The target is the archaeal molybdate/tungstate import ATP-binding protein WtpC.

Target sequence: MELKMENISIRFGNWAMENLSLDVPSGSFLSIVGPSGCGKTTLLRIIAGLEEPAHGKVFFGSRDVTNVFPEDRDVGFVFQGDSLFSHLDIFGNVAFGPRMKRESGIDVKVAKALELVHLAGMEKRRVTDLSGGEKKRVAISRAIAVAPKMLLLDEPFNGLDGNLRGKMKALLKSLQKKTGLTVLMVTHDLRDAFGLADKVIVLRNGKVEQEGTPKQIISRPKSQFVKDFISD

Starting minibinder sequence: DEDLKKMKVGAFAIIVFGAPSKADFERYIAQVMAAEDLYELIDVVDAIADANPGSPRLHPQLKRLVRKHRRIAAAR

In silico complex, binder last:
Amino acid sequence: MELKMENISIRFGNWAMENLSLDVPSGSFLSIVGPSGCGKTTLLRIIAGLEEPAHGKVFFGSRDVTNVFPEDRDVGFVFQGDSLFSHLDIFGNVAFGPRMKRESGIDVKVAKALELVHLAGMEKRRVTDLSGGEKKRVAISRAIAVAPKMLLLDEPFNGLDGNLRGKMKALLKSLQKKTGLTVLMVTHDLRDAFGLADKVIVLRNGKVEQEGTPKQIISRPKSQFVKDFISD
Amino acid sequence: DEDLKKMKVGAFAIIVFGAPSKADFERYIAQVMAAEDLYELIDVVDAIADANPGSPRLHPQLKRLVRKHRRIAAAR
């Protein structure tokens, strides 16, 4: 599903996003990077329908979704925190969306979603027994079990060391290739986009500071802000 | 009831993004899922919003969802 944002504006107190525009081709992986408070999470919330822009339009393909509620947008999302049901096993957590929608074939849908995150056969495992990386994979599988048109990821690498980050990158790359999903990832660390994102947007104070491939951002930074951001 | 299903999906999305405490998250979702008709769910979601008046991620979005589904229910 293609995403287009046209002249998005929104204000929170003294912070503002003004005339932000963005294009995400269908089946691509976009990473939005920037420091805390730059507007990364606000963008995800607007795309998900969890925040209304004051001005501008949001399109999924040809469909204007600007005023469409989250339940009608068919997006999967994984936020920064852990939202797993601690009293349910993996199956119970992943099946939650399909059960809520009263879908048929829930066992097959859960098995497929778990296979995509390399947790096949683990349906009966307790979520309290999982590592942080495994909990993130369960959250991803829950988000995709309903076959969404887009996947939104908020800081999916947060709390992972370098080895686990590498494994999560390989997982997300494989997942997107197998599903053809359009993926938007928010991260504070440009290194998370390497080997994964097709396009990166560097966000500063609600504005697109630079846009390009991860390689282009590193080799041709447009401003001192981007140079400084890269060297962190 | 298609409207009931849709409102449950919307409530789930808002509560997940609203990041309440883990205990509150599990309790609110259990309340949402236990509702058996649209009128009951509207009241449940409105009560969750009123319990969180200082949450910018929960209160305004749950109230918006309630307003949408009150209009839907009134048109039945």

All structures and mutation effects here come from computational prediction, not from measurement.

## Mutant 1: K68D

Against the target, the K68D mutant is predicted to perform far worse than the starting design, which is the first reference. K68, on binder helix 4, lies against target F69 and forms salt bridges with target E71 and D72. With aspartate there, the binder can no longer be placed reliably. The likely cause is that a short, negative side chain now faces an acidic patch, turning attraction into repulsion. K68 stays.

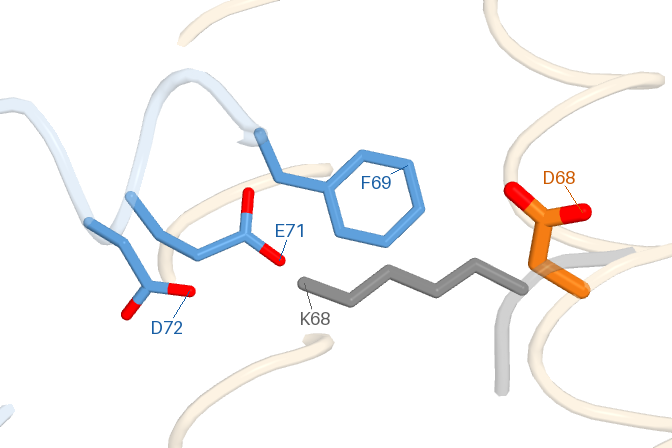
K68D beside target F69, E71 and D72, with the old side chain in gray, the new one in orange and target residues in blue. Throughout, dashed lines are the polar contacts of just the one model drawn; the discussion ignores those that don't recur across predictions.

## Mutant 2: A19E and E26R

The A19E/E26R form of the binder is expected to grip the target less tightly than the reference. Binder A19 sits in a loop without lasting target contact, while E26, on helix 2, hydrogen-bonds to target S86 and H87, including the S86 backbone. The mutant's binding mode is uncertain. Arginine cannot accept hydrogen bonds as glutamate does, which may explain the drop, though A19E could contribute. Neither mutation is kept.

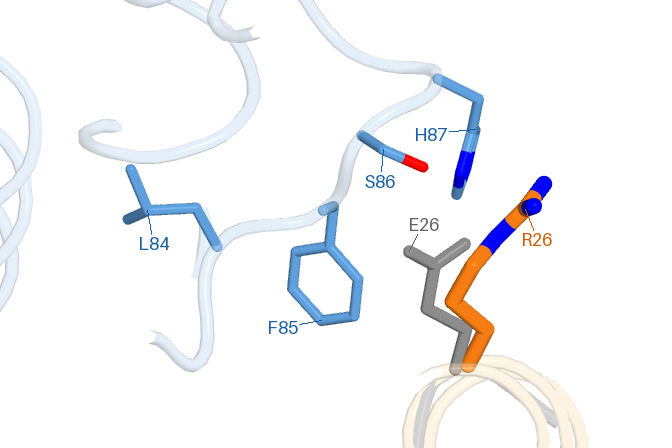
E26R laid onto the reference pose, near target L84, F85, S86 and H87.

## Mutant 3: Q61R and K68W

In the predictions, Q61R with K68W appears to compromise binding severely. Both sit on binder helix 4, where Q61 rests on target L50 and hydrogen-bonds to its backbone, and K68 pairs with target E71 and D72. No dependable arrangement of the complex emerges. Losing the positive charge at 68 would fit mutant 1, but the effect of Q61R cannot be separated out. The reference is unchanged.

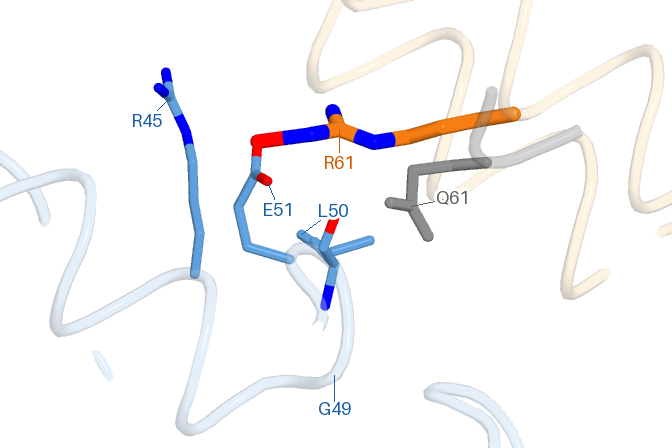
Q61R near target R45, G49, L50 and E51.

## Mutant 4: K5I and F17D

For the binder carrying K5I and F17D, predicted association with the target is strongly favored over the reference. Both are on binder helix 1. I5 lies against target K101 and R102, as the lysine did, but without bringing a like charge. Binder F17 sat among target L50, F77 and F79; D17 keeps L50 and F79, gives up F77 and gains a salt bridge with target R45. Elsewhere, binder Q61 loses its backbone hydrogen bond to target L50.

The new charge pair is a plausible source of the gain, although this mutant alone cannot assign credit. It becomes the reference, with both mutations carried forward.

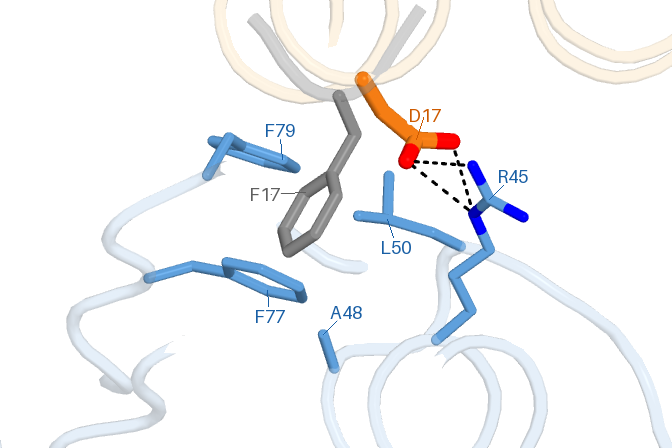
F17D among target R45, A48, L50, F77 and F79.

## Mutant 5: K6F and D17N

Here is what K6F and D17N do to this binder: they sharply lower its predicted affinity. On helix 1, K6 forms a salt bridge with target D72, and D17 with target R45. Both replacements are neutral, and the mutant has no well-defined position on the target. Asparagine keeps roughly the shape of aspartate, so lost charge pairing is a reasonable explanation, at either site or both. The pair is dropped.

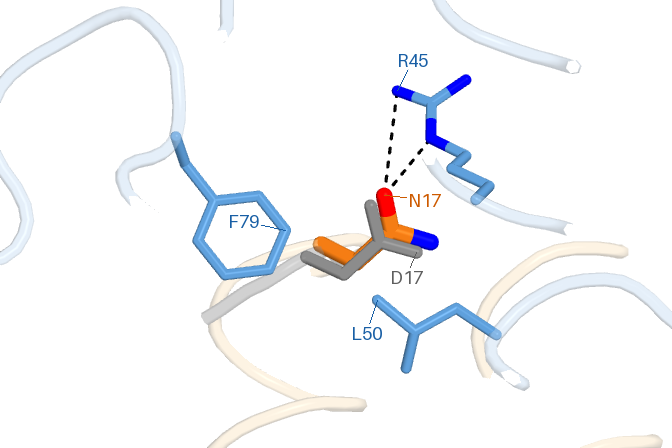
D17N beside target R45, L50 and F79.

## Mutant 6: G10H and Q61V

The G10H/Q61V mutant is computed to perform far worse against the target than the reference. On binder helix 1, G10 only grazes target E71, whereas H10 hydrogen-bonds to it and presses against target F69, P70 and E71. On helix 4, V61 loses the glutamine's light contacts, and binder R64 loses both its salt bridge with target E52 and its packing there and on F69. The histidine may crowd R64 away, making its new contacts a poor trade, but V61 could also matter. Neither is kept.

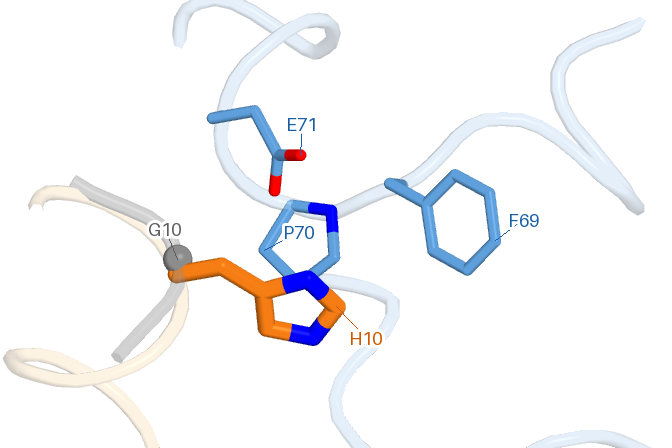
G10H beside target F69, P70 and E71.

## Mutant 7: Q61L

As modelled, Q61L appears neutral for binding. Binder Q61 only brushes the target loop from G49 to E52, while leucine settles against target L50. Two leucines are a natural hydrophobic match, yet the contact brings no clear benefit. The reference keeps Q61.

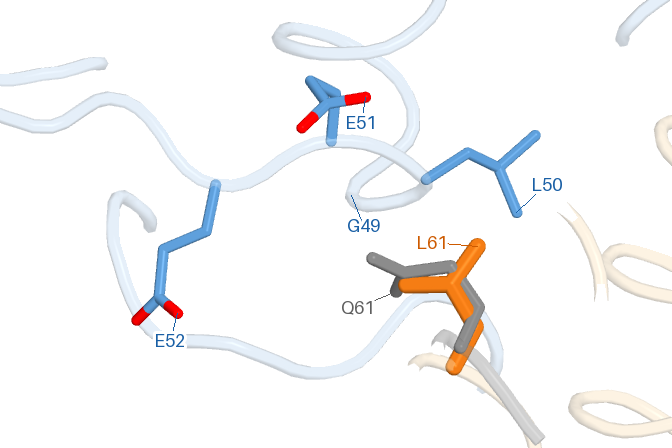
Q61L along target G49, L50, E51 and E52.

## Mutant 8: V16Q

With V16Q, the binder's computed association with the target is favored over the reference. V16, on helix 1, rests against target F79. Glutamine preserves that contact and extends its amide to hydrogen-bond with target R142. Adding a polar partner without giving up packing probably accounts for the gain. This mutant becomes the reference.

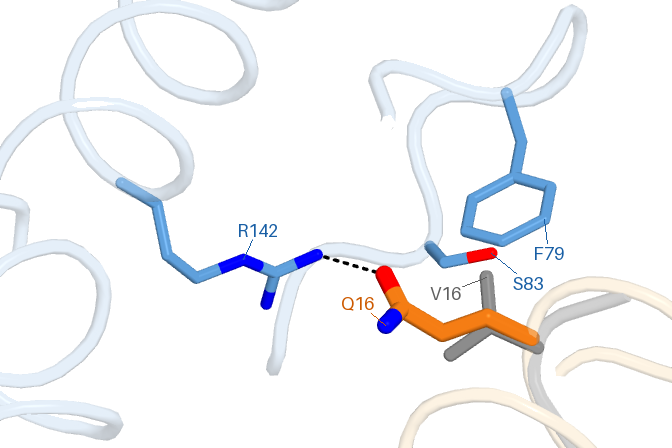
V16Q near target F79, S83 and R142.

## Mutant 9: E26G and M33F

Together, E26G and M33F greatly lower predicted affinity. On binder helix 2, glycine removes the hydrogen bonds from E26 to target S86 and H87, along with its contact with target F85. F33 lies against target F96 and M100, as methionine did. Binder V9 and F12 also lose touch with target M100, and V9 with K101. The missing hydrogen bonds, glycine's tendency to loosen helices and a rigid ring near M100 could each contribute. Both mutations are dropped.

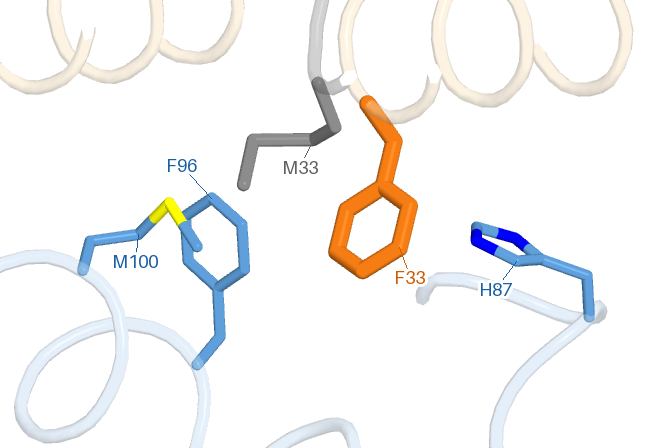
M33F near target H87, F96 and M100.

## Mutant 10: Q16L

Against the target, the Q16L mutant is predicted to perform worse than the reference. Leucine still meets target F79 but cannot hydrogen-bond to target R142. This supports the idea that glutamine's advantage lies in its polar tip. Q16 stays.

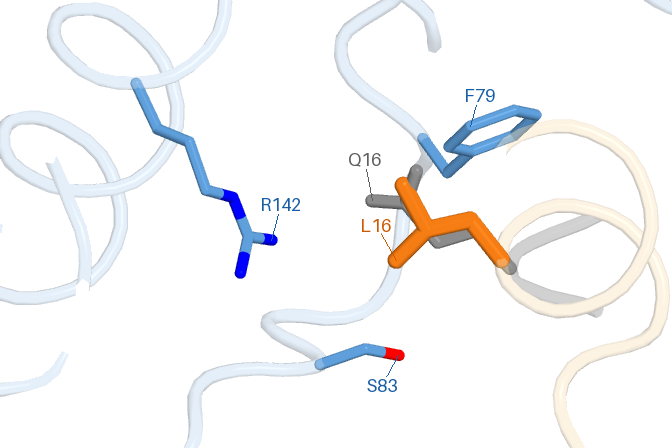
Q16L near target F79, S83 and R142.

## Mutant 11: R57P

The R57P form is expected to grip the target about as tightly as the reference. R57, on binder helix 4, forms a salt bridge with target E51 and a hydrogen bond to the backbone of target L50, but it also lies against the like-charged target R45. Proline retains only a glancing contact with R45. Lost attraction and relieved repulsion may roughly cancel. The reference keeps R57.

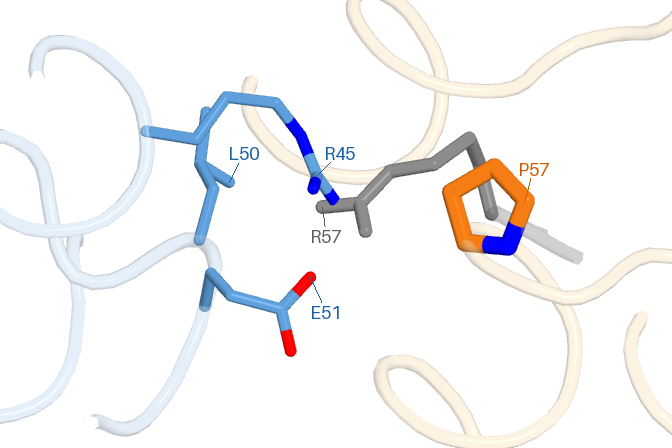
R57P near target R45, L50 and E51.

## Mutant 12: Q16R and R64K

According to the predictions, Q16R with R64K appears to weaken binding greatly. Binder R16 contacts target F79 and S83, but puts a positive charge beside target R142 where there had been a hydrogen bond. On helix 4, K64 keeps the salt bridge with target E52 and the contact with F69, though it no longer packs against E52. The links from binder R57 to target E51 and from binder H69 to target E71 also disappear. Repulsion at 16 is a likely contributor, but it is not isolated. Neither mutation is kept.

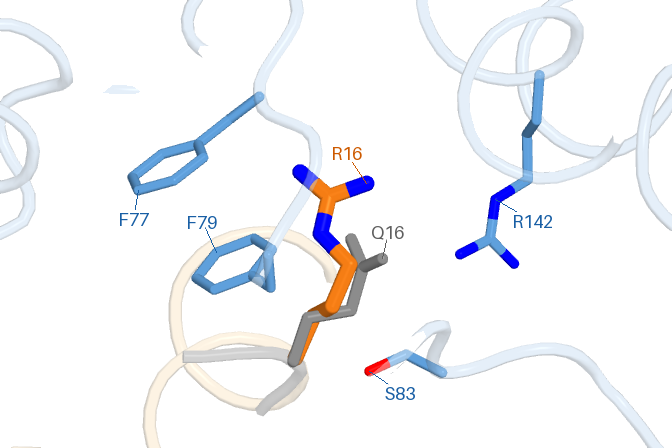
Q16R among target F77, F79, S83 and R142.

## Mutant 13: I5K and F25Y

For the binder carrying I5K and F25Y, modelled association is on par with the reference. Binder K5 touches target K101 but loses R102. On helix 2, Y25 keeps the ring's contacts with target S83 and F85 and adds a hydrogen bond to the S83 backbone. Unless the mutations offset each other, restoring lysine costs little, which points to F17D as the main contributor in mutant 4. The reference is unchanged.

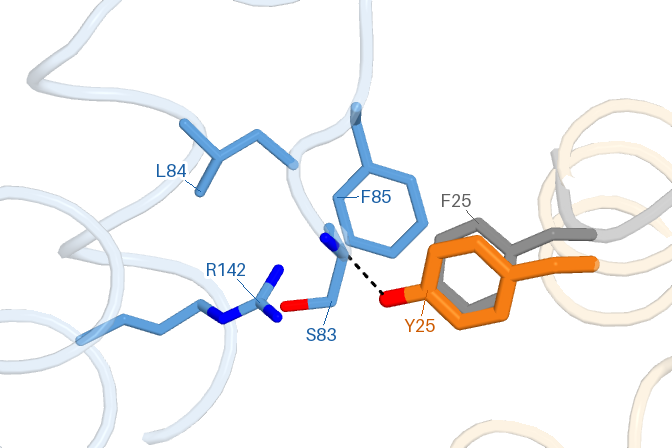
F25Y near target S83, L84, F85 and R142.

## Mutant 14: Q16M

The effect of Q16M on this binder is to lower its predicted affinity. Methionine has a reach similar to glutamine's and still lies against target F79, but the hydrogen bond to target R142 is gone. Valine, leucine and methionine all trail glutamine, suggesting that neither length nor hydrophobic packing replaces the amide. Q16 stays.

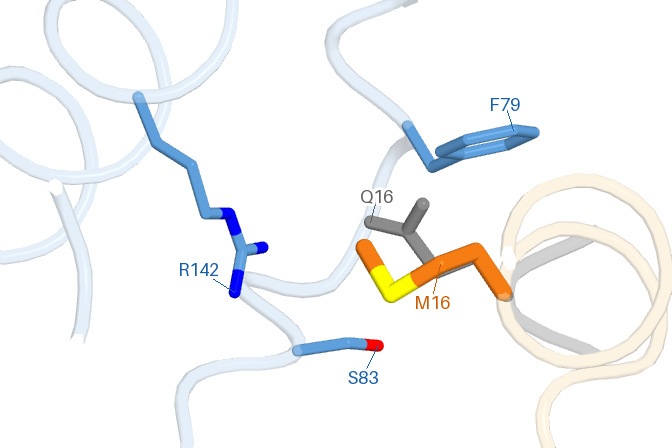
Q16M near target F79, S83 and R142.

## Mutant 15: E26H and R57G

Against the target, the E26H/R57G mutant is computed to perform far worse than the reference. Binder H26 stays on target F85 and hydrogen-bonds to the backbone of target L84, but loses the bonds to S86 and H87. Binder G57 only skims target R45. Since proline at 57 shed the same contacts without evident cost, E26H is the likelier cause, although glycine could also destabilize helix 4. Both are dropped.

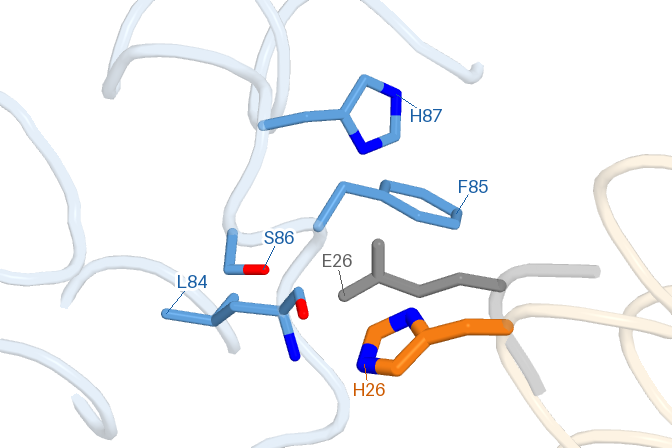
E26H beside target L84, F85, S86 and H87.

## Mutant 16: K22Q and Q61M

The K22Q/Q61M form is predicted to hold the target about as tightly as the reference. On binder helix 2, K22 has only faint contact with target L84 and S86, while Q22 hydrogen-bonds to the L84 backbone. Binder M61 rests on target L50, much as leucine did in mutant 7. The added contacts bring no clear gain, and neither mutation is carried forward.

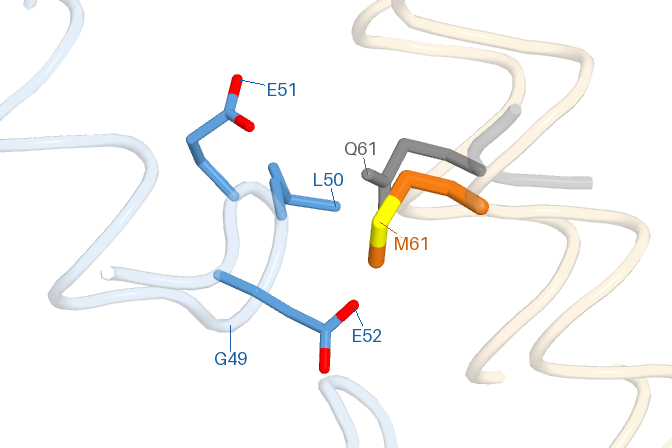
Q61M along target G49, L50, E51 and E52.

## Mutant 17: P60R and H69Y

In the predictions, P60R with H69Y appears to boost binding. Both lie on binder helix 4. P60 has no consistent target contact, whereas R60 forms a salt bridge with target E51, which binder R57 gives up. Binder Y69 keeps the histidine's hydrogen bond to target E71 and also packs against that residue. The gain could come from a better-placed charge, the added packing or the removal of a proline from a helix. Both mutations enter the reference, with their separate shares unknown.

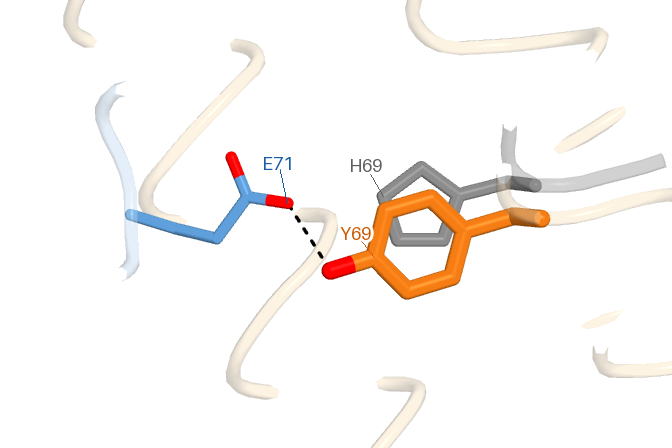
H69Y beside target E71.

## Mutant 18: I5S

For the binder carrying I5S, predicted association is on par with the reference. Serine trades isoleucine's contacts with target K101 and R102 for a hydrogen bond to the backbone of target M100. Together with mutant 13, this suggests that binder position 5 tolerates quite different side chains. I5 stays.

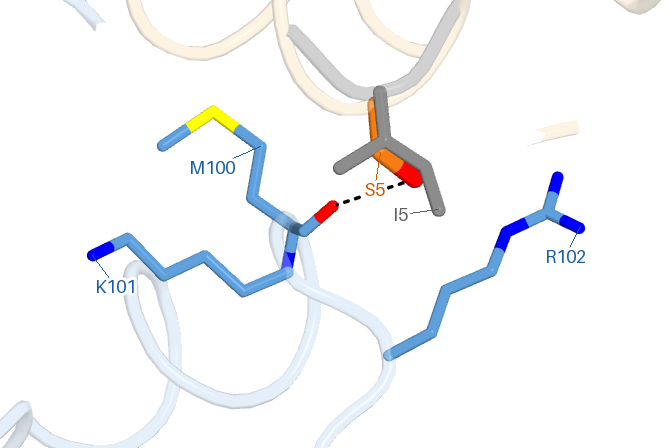
I5S near target M100, K101 and R102.

## The final design

The best design overall is mutant 17, which carries K5I, V16Q, F17D, P60R and H69Y. It is predicted to bind far better than the starting design, and its interface is modelled with confidence.

Final sequence: DEDLIKMKVGAFAIIQDGAPSKADFERYIAQVMAAEDLYELIDVVDAIADANPGSPRLHRQLKRLVRKYRRIAAAR

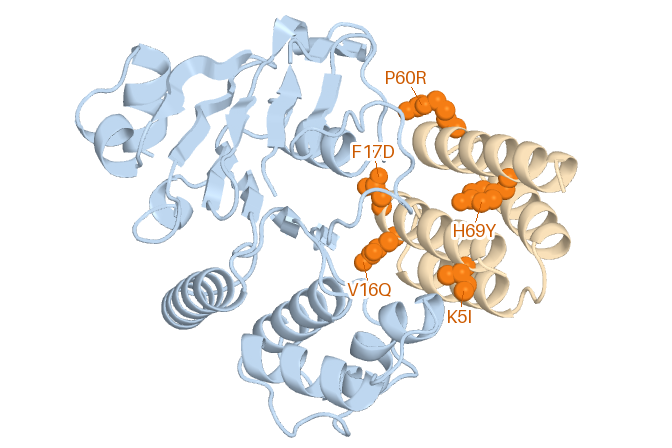
The final complex, with the target in pale blue, the binder in pale orange and side chains that differ from the start as orange spheres.

## What this target wants from a binder

The predictions favor matched charges and hydrogen bonds around a hydrophobic center. Binder F12, F25, I29 and M33 provide that center by covering target F85, F96 and M100, though none is mutated on its own.

On binder helix 1, they favor aspartate at 17, facing target R45, and glutamine at 16, which combines packing on target F79 with a hydrogen bond. That bond goes to target R142 when glutamine is introduced and to target S83 in the final design, so its exact partner is less certain. On helix 2, they favor glutamate at 26 for target S86 and H87: every mutant replacing it fares worse, though each carries a second mutation.

On helix 4, they favor positive side chains along the target's acidic loops, with binder R60 at target E51, R64 at E52, and K68 at E71 and D72. Tyrosine at 69 is favored in combination with R60. Binder positions 5, 22, 57 and 61 accept at least some substitutions with little predicted effect.

The predictions argue most directly against a negative charge at 68 and a purely hydrophobic side chain at 16. Paired mutations also caution against arginine at 16, neutralizing K6 and D17, and adding bulk at G10. An extra contact is often no gain, particularly when an existing salt bridge is lost along with it.